Designing a nanobody against a fungal BolA-like protein

An exposed leucine, sitting where a beta strand runs into a glycine-rich loop, marked the site on this BolA-like protein from Pezizomycotina. Around it lay small nonpolar residues and several acidic side chains. The binder was a nanobody of 121 residues. All structures and outcomes here came from computer prediction rather than measurement, and real binding may differ.

Target sequence: MSASSGVTPESLKALLEEKVGAVHVEIADLSGGCGQMFEAVIVSQQFEKKTTLARHRLVNAALKEQIAAIHAWTPKCHTPEEWEKKKAQA

Starting nanobody: QVQLVESGGGLVQAGGSLRLSCAASGYTSSVLGFGWFRQAPGKEREGVAAMNRSGDYALYADSVKGRFTISRDKGKNTVYLQMDSLKPEDTATYYCAALTLGEYSSRYDQWGQGTQVTVSS

Structure prediction before any mutation:
Amino acid sequence: MSASSGVTPESLKALLEEKVGAVHVEIADLSGGCGQMFEAVIVSQQFEKKTTLARHRLVNAALKEQIAAIHAWTPKCHTPEEWEKKKAQA
Amino acid sequence: QVQLVESGGGLVQAGGSLRLSCAASGYTSSVLGFGWFRQAPGKEREGVAAMNRSGDYALYADSVKGRFTISRDKGKNTVYLQMDSLKPEDTATYYCAALTLGEYSSRYDQWGQGTQVTVSS
Repeated sequence: MSASSGVTPESLKALLEEKVGAVHVEIADLSGGCGQMFEAVIVSQQFEKKTTLARHRLVNAALKEQIAAIHAWTPKCHTPEEWEKKKAQA
Repeated sequence: QVQLVESGGGLVQAGGSLRLSCAASGYTSSVLGFGWFRQAPGKEREGVAAMNRSGDYALYADSVKGRFTISRDKGKNTVYLQMDSLKPEDTATYYCAALTLGEYSSRYDQWGQGTQVTVSS
């Protein structure tokens, strides 16, 4: 598709674990390996009692440089409690 | 599993337009995004366009920017590729693909059978 951004699912996962306290991360690179468009599931206790907007801002601040280098970033942010409930309903 | 069926291919003169459709069925709730790919004889398959599940974001190959548009109907499991200002270089078999989560997070893992697009000069 496009030239590689240098951003990978692995690098994003590592940063989310380090900076956002993520205990579970799932990332899809929809650009087929070019690192330009990502969908992510992020599970962290740091999202507790935060709105969706506040959670996105927390994640986007942690990944500011990476997001600036890519075309699109779509996070879905859950607390561990919300994630367990979502999995049980599946 | 997701099944993908392309339609809308055919023969068109240069400068013309075609609209490809991709009907998705099966476990479509697992899909994170859709892509269109193409392969011309003697060439490697290349990505043409991609979009996330909601359709809020799309990405295009440089060779098709401004001419092709990926889209979908909200609430439907159909993805489209509008192809305008077609060139002979666009001649290829076009494939719809879907990416689902799991061990294939950066690889499109569900593919359609392909539909032929031929652009005459």

Numbering runs sequentially along each chain and follows no antibody scheme. At the start, the nanobody's CDR3 loop lay along the target's Glu26 to Leu30, while CDR2 reached across to the target's His71, Ala72 and Thr74. Each round made one or more edits to the best nanobody so far, called the template, and was judged against it.

Round 1. L32K in CDR1 and Y108V in CDR3 together ranked worse than the starting design. The binder's Leu32 had only grazed the target's Ala28, Leu30 and Glu39, whereas Tyr108 had rested against the target's Leu30 and hydrogen-bonded to its backbone. The variant could not be placed reliably. Valine lacks tyrosine's reach and hydroxyl, a plausible cost, but the lysine may also have contributed.

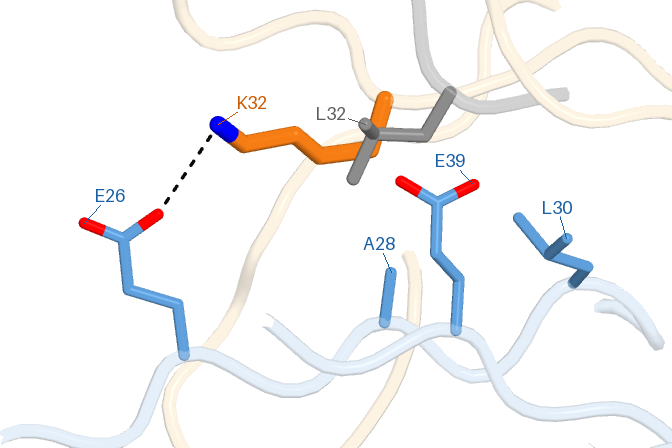
L32K beside target Glu26, Ala28, Leu30 and Glu39, with the old side chain gray, the new one orange and target residues blue. Dashes in these pictures mark polar contacts in a single prediction; the text goes by what most predictions agree on, which may be fewer bonds.

Round 2. Y57W, alone in CDR2, underperformed in silico. Tyr57 had leaned on the target's Ala72, and with tryptophan there the binding orientation became uncertain. The broad, rigid double ring may have been hard to fit against this strand.

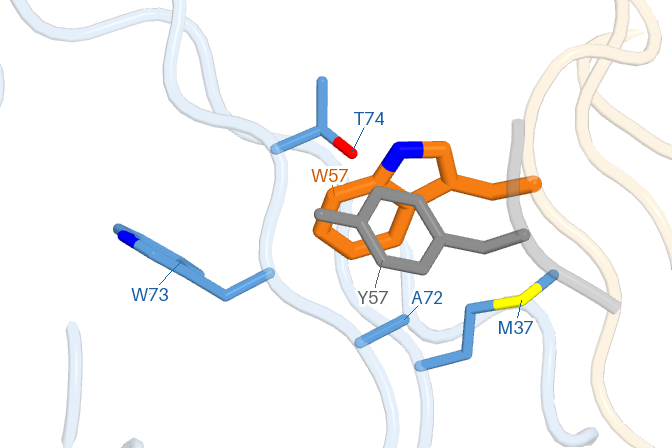
Y57W with target Met37, Ala72, Trp73 and Thr74.

Round 3. L32W outperformed the template in silico and was carried forward. Where leucine had made glancing contact, the binder's Trp32 lay across the target's Glu26, Ala28, Glu39 and Ala40. Its flat ring probably covered a stretch of sheet that leucine was too small to fill. Because the edit came alone, the gain could be assigned to it.

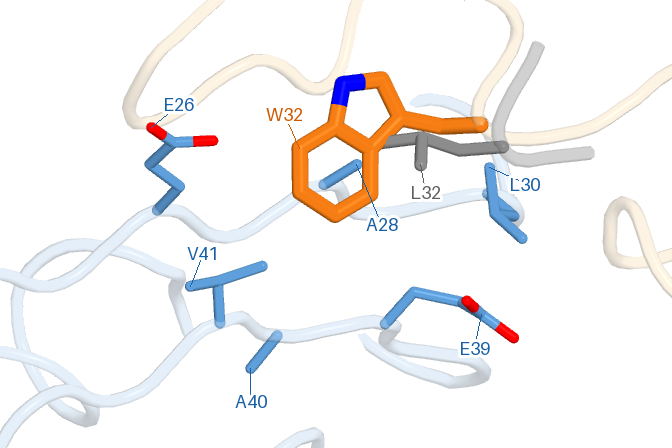
L32W with target Glu26, Ala28, Leu30, Glu39, Ala40 and Val41.

Round 4. Y57T and L59R in CDR2, with S105R in CDR3, were expected to hurt. In the template, Tyr57 touched the target's Ala72, and Leu59 nestled among the target's Ser31, Met37 and His71. The binder's Ser105 paired backbone to backbone with the target's Ile27 and Asp29. No dependable complex emerged. Arginine may have been too long and charged for the leucine's niche, though no edit could be singled out.

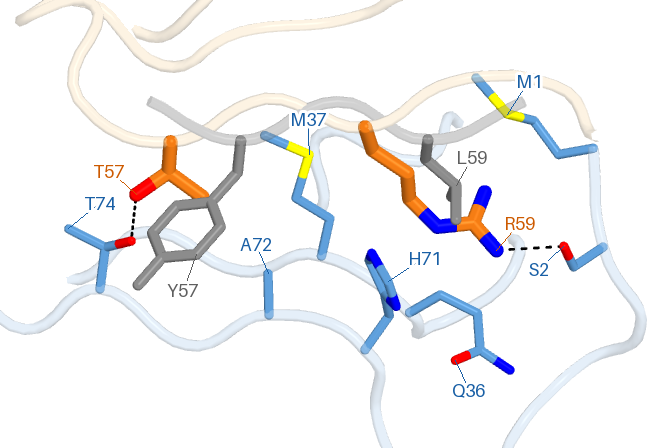
L59R and Y57T near target Gln36, Met37, His71, Ala72 and Thr74.

Round 5. The combination of W32T, Y57W and Y104W ranked far worse, and its placement was unresolved. It removed the Trp32 ring and repeated the unfavorable edit of round 2. It also replaced the binder's Tyr104 in CDR3, which had touched the target's Pro9, Lys13 and Val25 and hydrogen-bonded to Lys13 and the backbones of Val25 and Ile27. The other two edits already offered reasons for a loss, so little was learned about Trp104.

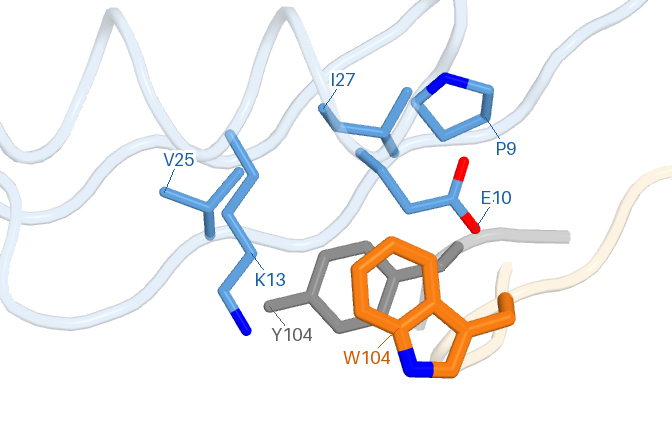
Y104W with target Pro9, Glu10, Lys13, Val25 and Ile27.

Round 6. L59I with S106G underperformed by a wide margin in silico, leaving no trustworthy arrangement of the chains. Isoleucine branches closer to the backbone than leucine and may have fitted poorly among the target's Ser31, Met37 and His71. The binder's Ser106 had touched the target's Asp29, and glycine could have loosened that part of CDR3.

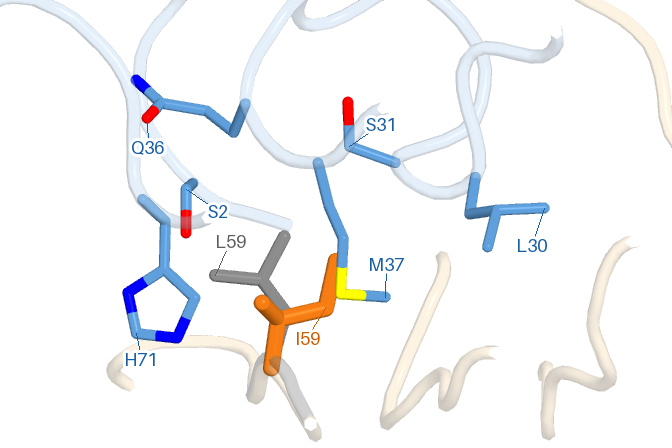
L59I, with the variant laid onto the earlier design's pose, near target Leu30, Ser31, Met37 and His71.

Round 7. On its own, L59V ranked worse. The shorter, beta-branched valine replaced the leucine that reached the target's Ser31, Met37 and His71, and the modelled docking became unreliable. This suggested that being hydrophobic was not enough at binder position 59, and that length and shape mattered too.

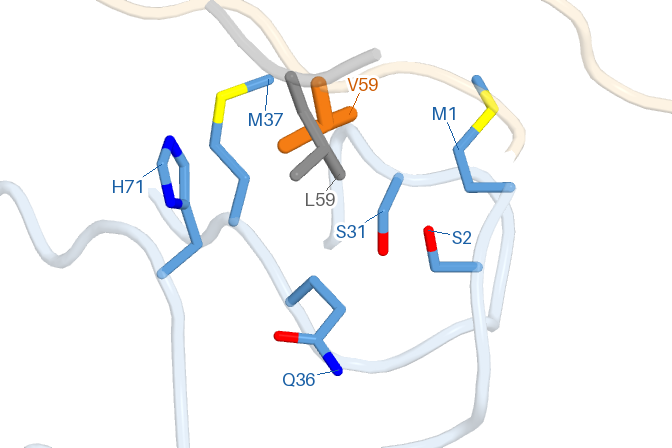
L59V with target Ser31, Gln36, Met37 and His71.

Round 8. The single edit S105D was expected to hurt. Ser105 had formed backbone hydrogen bonds with the target's Ile27 and Asp29, while Asp105 held no lasting contact. A side chain can disturb bonds made by the backbone, and here the new negative charge may have been repelled by the target's acidic edge strand.

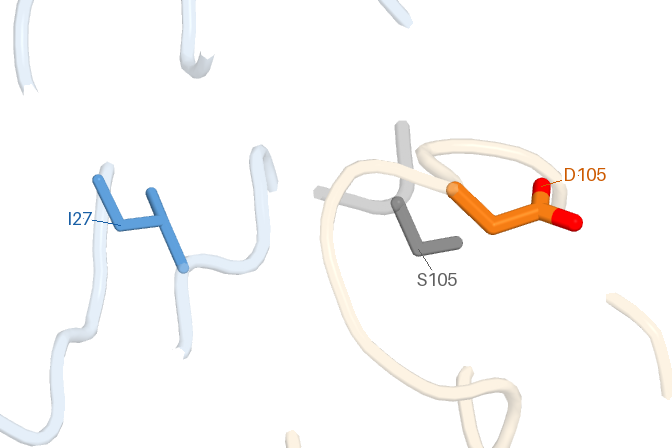
S105D with target Ile27.

Round 9. L99V and Y104E, both in CDR3, underperformed in silico, and the nanobody had no well-defined position. The binder's Leu99 had pressed against the target's Leu30, which valine might have struggled to reach. Glutamate also removed the tyrosine ring that lay by the target's Pro9, Lys13 and Val25. Their separate effects were unknown.

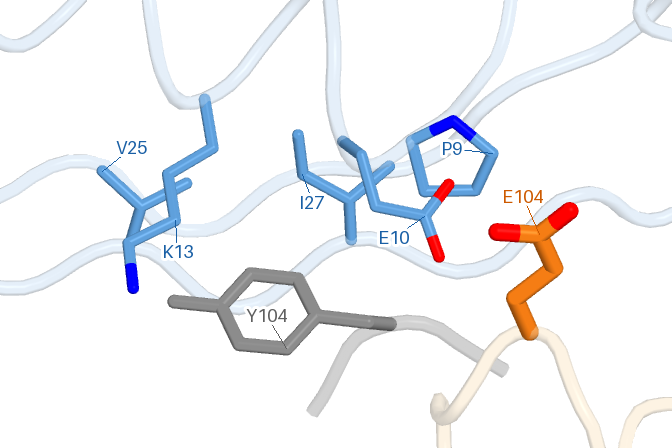
Y104E, with the variant laid onto the earlier design's pose, beside target Pro9, Glu10, Lys13, Val25 and Ile27.

Round 10. G33R in CDR1, Y57W and S106F ranked far below the template. The binder's Gly33 had just brushed the target's Leu30, Tyr57 had met the target's Ala72, and Ser106 had met the target's Asp29. All three became bulkier, and no convincing complex was predicted. Crowding was a reasonable guess, although Y57W had already fared poorly alone.

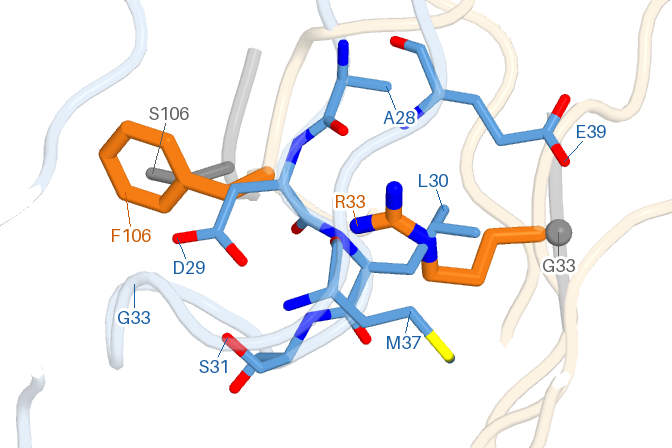
S106F and G33R, with the variant laid onto the earlier design's pose, near target Asp29, Leu30, Ser31 and Met37.

Round 11. Pairing L59I with Y104R was expected to hurt. The edits altered the binder's contacts with the target's Ser31, Met37 and His71 on one side and Pro9, Lys13 and Val25 on the other, and the docking was again uncertain. Arginine might have been repelled by that lysine, but the result also fitted a preference for leucine at binder position 59.

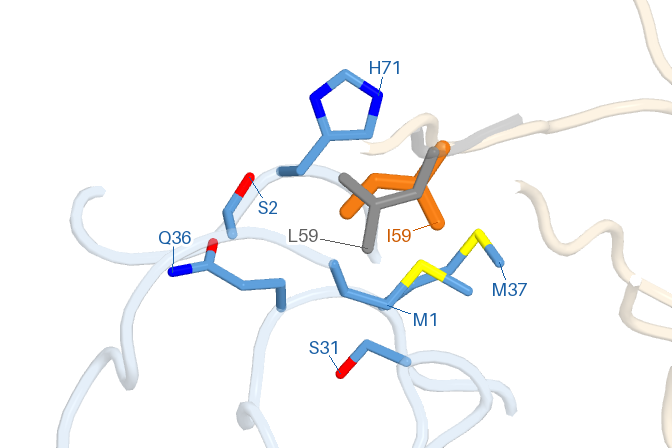
L59I with target Ser31, Gln36, Met37 and His71.

Round 12. L101R and Y104D, both in CDR3, ranked better and became part of the template. Leu101 had held no consistent contact in the previous template, whereas Arg101 formed a salt bridge with the target's Glu26. Asp104 gave up all of the tyrosine's contacts. The binder's Ser105 lost its backbone bond to the target's Ile27 but came to rest on the target's Ala28. The new charge pair was a likely benefit, though it was not tested alone, and the tyrosine's extensive contacts proved dispensable in this combination.

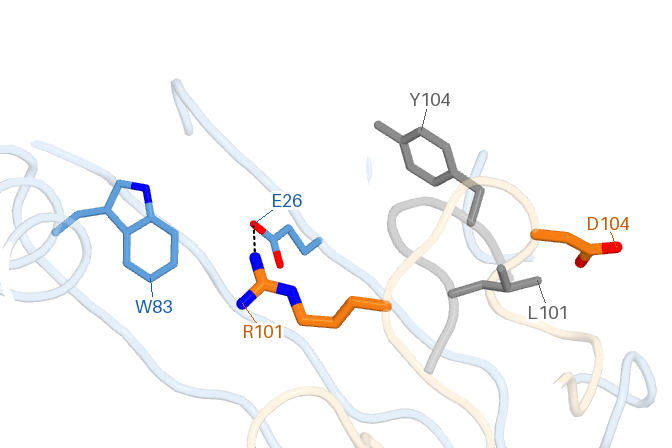
Y104D and L101R, with the old binder laid onto the new pose, alongside target Glu26 and Trp83.

Round 13. S54D and Y57K in CDR2, together with S105T, were expected to help and were kept. Unlike the serine before it, Asp54 engaged the target, forming a salt bridge with Lys76 despite lying near the like-charged Glu39. Lys57 kept the contact with the target's Ala72, added the target's Met37 and hydrogen-bonded to its Thr74, perhaps because a slim, flexible chain could follow the surface. Thr105 retained serine's contacts and added a hydrogen bond to the backbone of the target's Ile27. Elsewhere, the binder's Ser106 gained a backbone bond with the target's Gly33, and its Asn52 stopped leaning on the target's Glu39. The credit could not be divided among the edits.

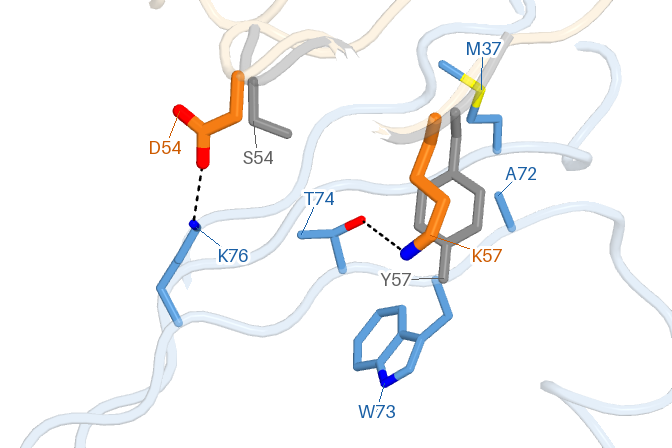
Y57K and S54D with target Met37, Ala72, Trp73, Thr74 and Lys76.

Round 14. G33I and Y108F together were expected to hurt badly, and the chains found no reliable fit. Phenylalanine kept a ring like the one that had touched the target's Leu30 and Gly32, but lacked the hydroxyl suited to bonding with the Leu30 backbone. Isoleucine added bulk where the binder's Gly33 had skimmed the same leucine. Either could have disturbed the fit around it.

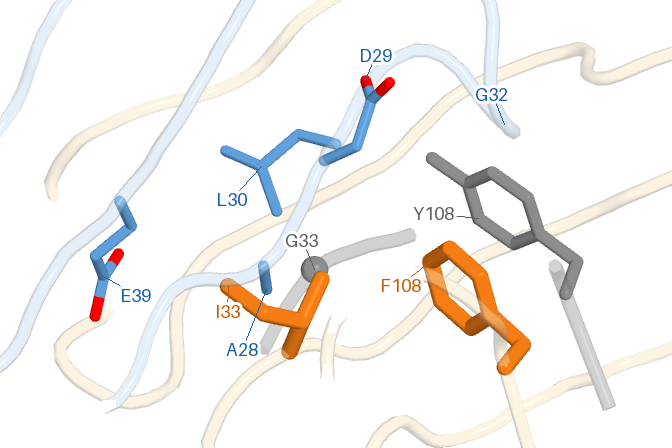
Y108F and G33I near target Ala28, Asp29, Leu30, Gly32 and Glu39.

Round 15. L99R with Y108V ranked far worse, with no credible placement on the target. The binder's Leu99 and Tyr108 had both cradled the target's Leu30. Making one charged and the other short probably stripped that leucine of its nonpolar cover, and valine could not supply tyrosine's side-chain hydrogen bond.

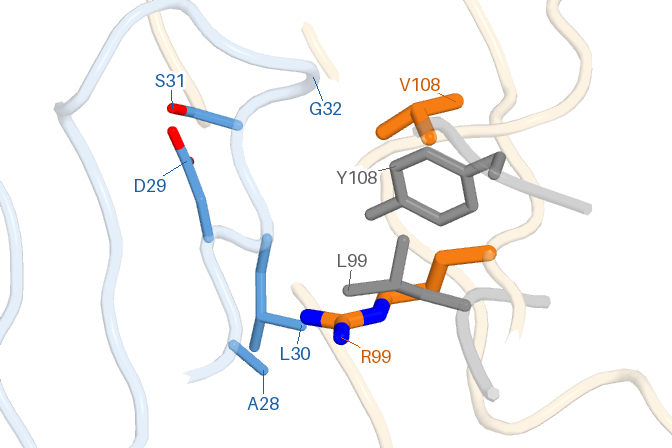
L99R and Y108V with target Ala28, Asp29, Leu30, Ser31 and Gly32.

Round 16. G33A in CDR1 and A50G in CDR2 underperformed in silico. Ala33 made firmer contact with the target's Leu30 than glycine had. Ala50 had lightly touched the target's Leu30 and Met37, whereas Gly50 only grazed the target's Met1. The binder's Trp32 exchanged the target's Val41 for Ile27, and its Lys57 lost the target's Ala72. A closer contact at one spot may have cost a slight shift across the interface.

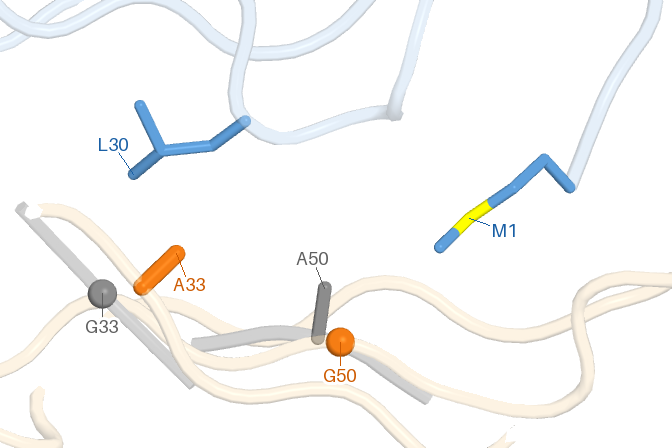
A50G and G33A with target Met1 and Leu30.

Round 17. T28I in CDR1 and A58I in CDR2 outperformed the template in silico and were carried forward. Binder position 28 made no persistent contact before or after, and Ile58 kept alanine's backbone hydrogen bond to the target's His71. The binder's Asp54 no longer sat close to the target's Glu39, which may have eased repulsion, while Trp32 lost touch with the target's Val41. The contacts did not clearly explain the gain.

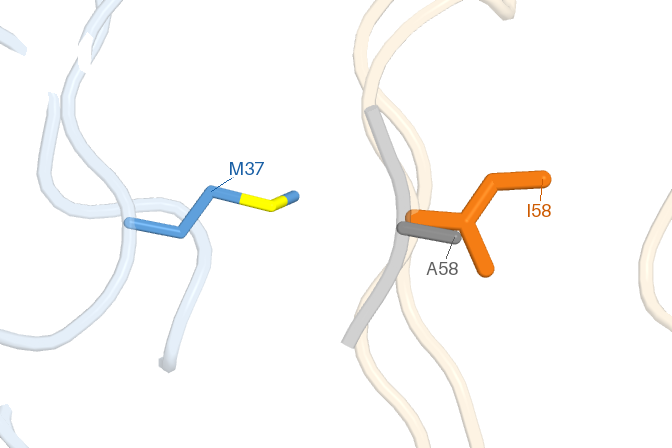
A58I with target Met37.

Round 18. D54S, S106G and Y108N ranked much worse. Ser54 lost the salt bridge to the target's Lys76, and Asn108 lost tyrosine's hold on the target's Leu30 and Gly32. Gly106 traded the backbone bond with the target's Gly33 for faint contact with its Ile27 to Asp29. The binder's Thr105 also let go of the target's Ile27 and Ala28, and its Leu59 left the target's Ser31. New contacts from the binder's Trp32 to the target's Ala40 and Val41, and from framework Phe37 to the target's Gly32, apparently did not compensate.

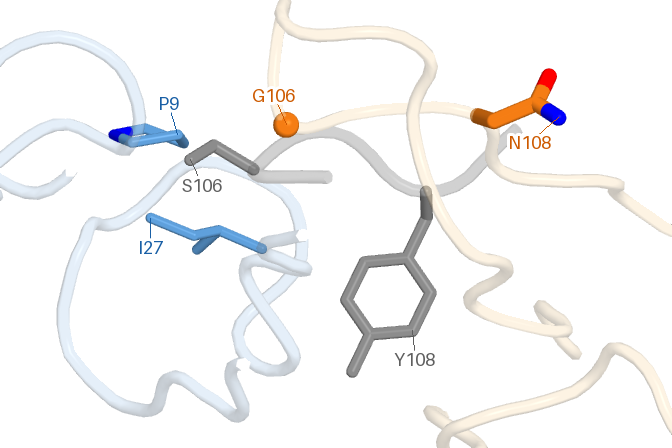
S106G and Y108N, with the old binder laid onto the new pose, alongside target Pro9 and Ile27.

Round 19. G33E with R101N underperformed severely in silico, and the complex could not be modelled with any certainty. Neutral asparagine could not keep arginine's salt bridge with the target's Glu26. Glutamate added bulk and negative charge where glycine had sat near the target's Leu30, on an already acidic surface. Both were plausible causes.

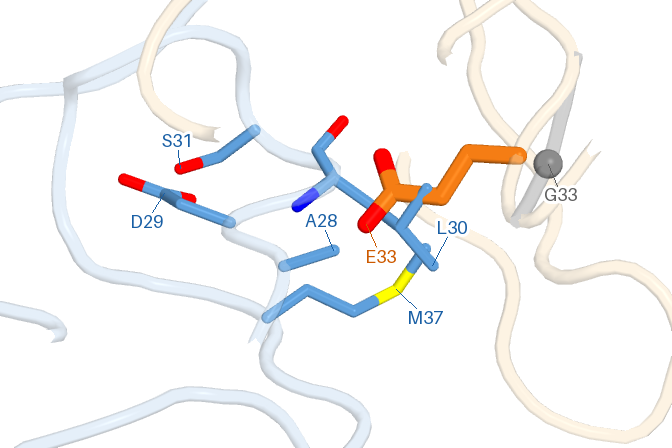
G33E, with the variant laid onto the earlier design's pose, near target Ala28, Asp29, Leu30, Ser31 and Met37.

The best design overall was the template from round 17, carrying T28I, L32W, S54D, Y57K, A58I, L101R, Y104D and S105T. It ranked far better than the starting nanobody, and its interface was predicted with confidence.

Final nanobody: QVQLVESGGGLVQAGGSLRLSCAASGYISSVWGFGWFRQAPGKEREGVAAMNRDGDKILYADSVKGRFTISRDKGKNTVYLQMDSLKPEDTATYYCAALTRGEDTSRYDQWGQGTQVTVSS

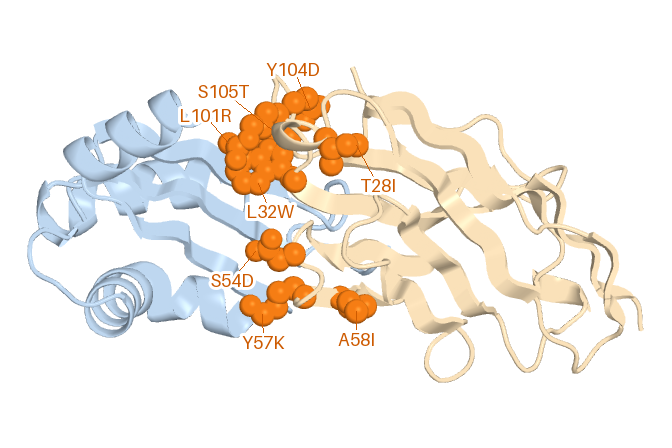
The whole final complex, with the target pale blue, the binder pale orange and side chains that differ from the start as orange spheres.

The predictions favored a binder that enclosed the target's Leu30 with nonpolar Leu99 and with Tyr108, which also hydrogen-bonded to that leucine's backbone. They favored a broad aromatic ring at binder position 32, over the target's Glu26, Ala28 and Glu39, and leucine at position 59, against the target's Met1, Ser31, Met37 and His71. Single edits supported those last two preferences, while the others rested mostly on combined edits and modelled contacts.

Around this core, the favored design matched charges, with Arg101 facing the target's Glu26 and Asp54 facing the target's Lys76. The binder's flexible Lys57 hydrogen-bonded to the target's Thr74, and its Asn52 to the target's Glu39. Small, neutral Thr105 and Ser106 followed the target's edge strand and loop, making backbone bonds to Asp29 and Gly33, while the backbone of Ile58 held the target's His71.

On the binder, the predictions argued most directly against tryptophan at 57, valine at 59 and aspartate at 105. With less certainty, since other edits always came along, they also disfavored isoleucine at 59, any side chain in place of Gly33, and replacing Leu99, Ser106 or Tyr108.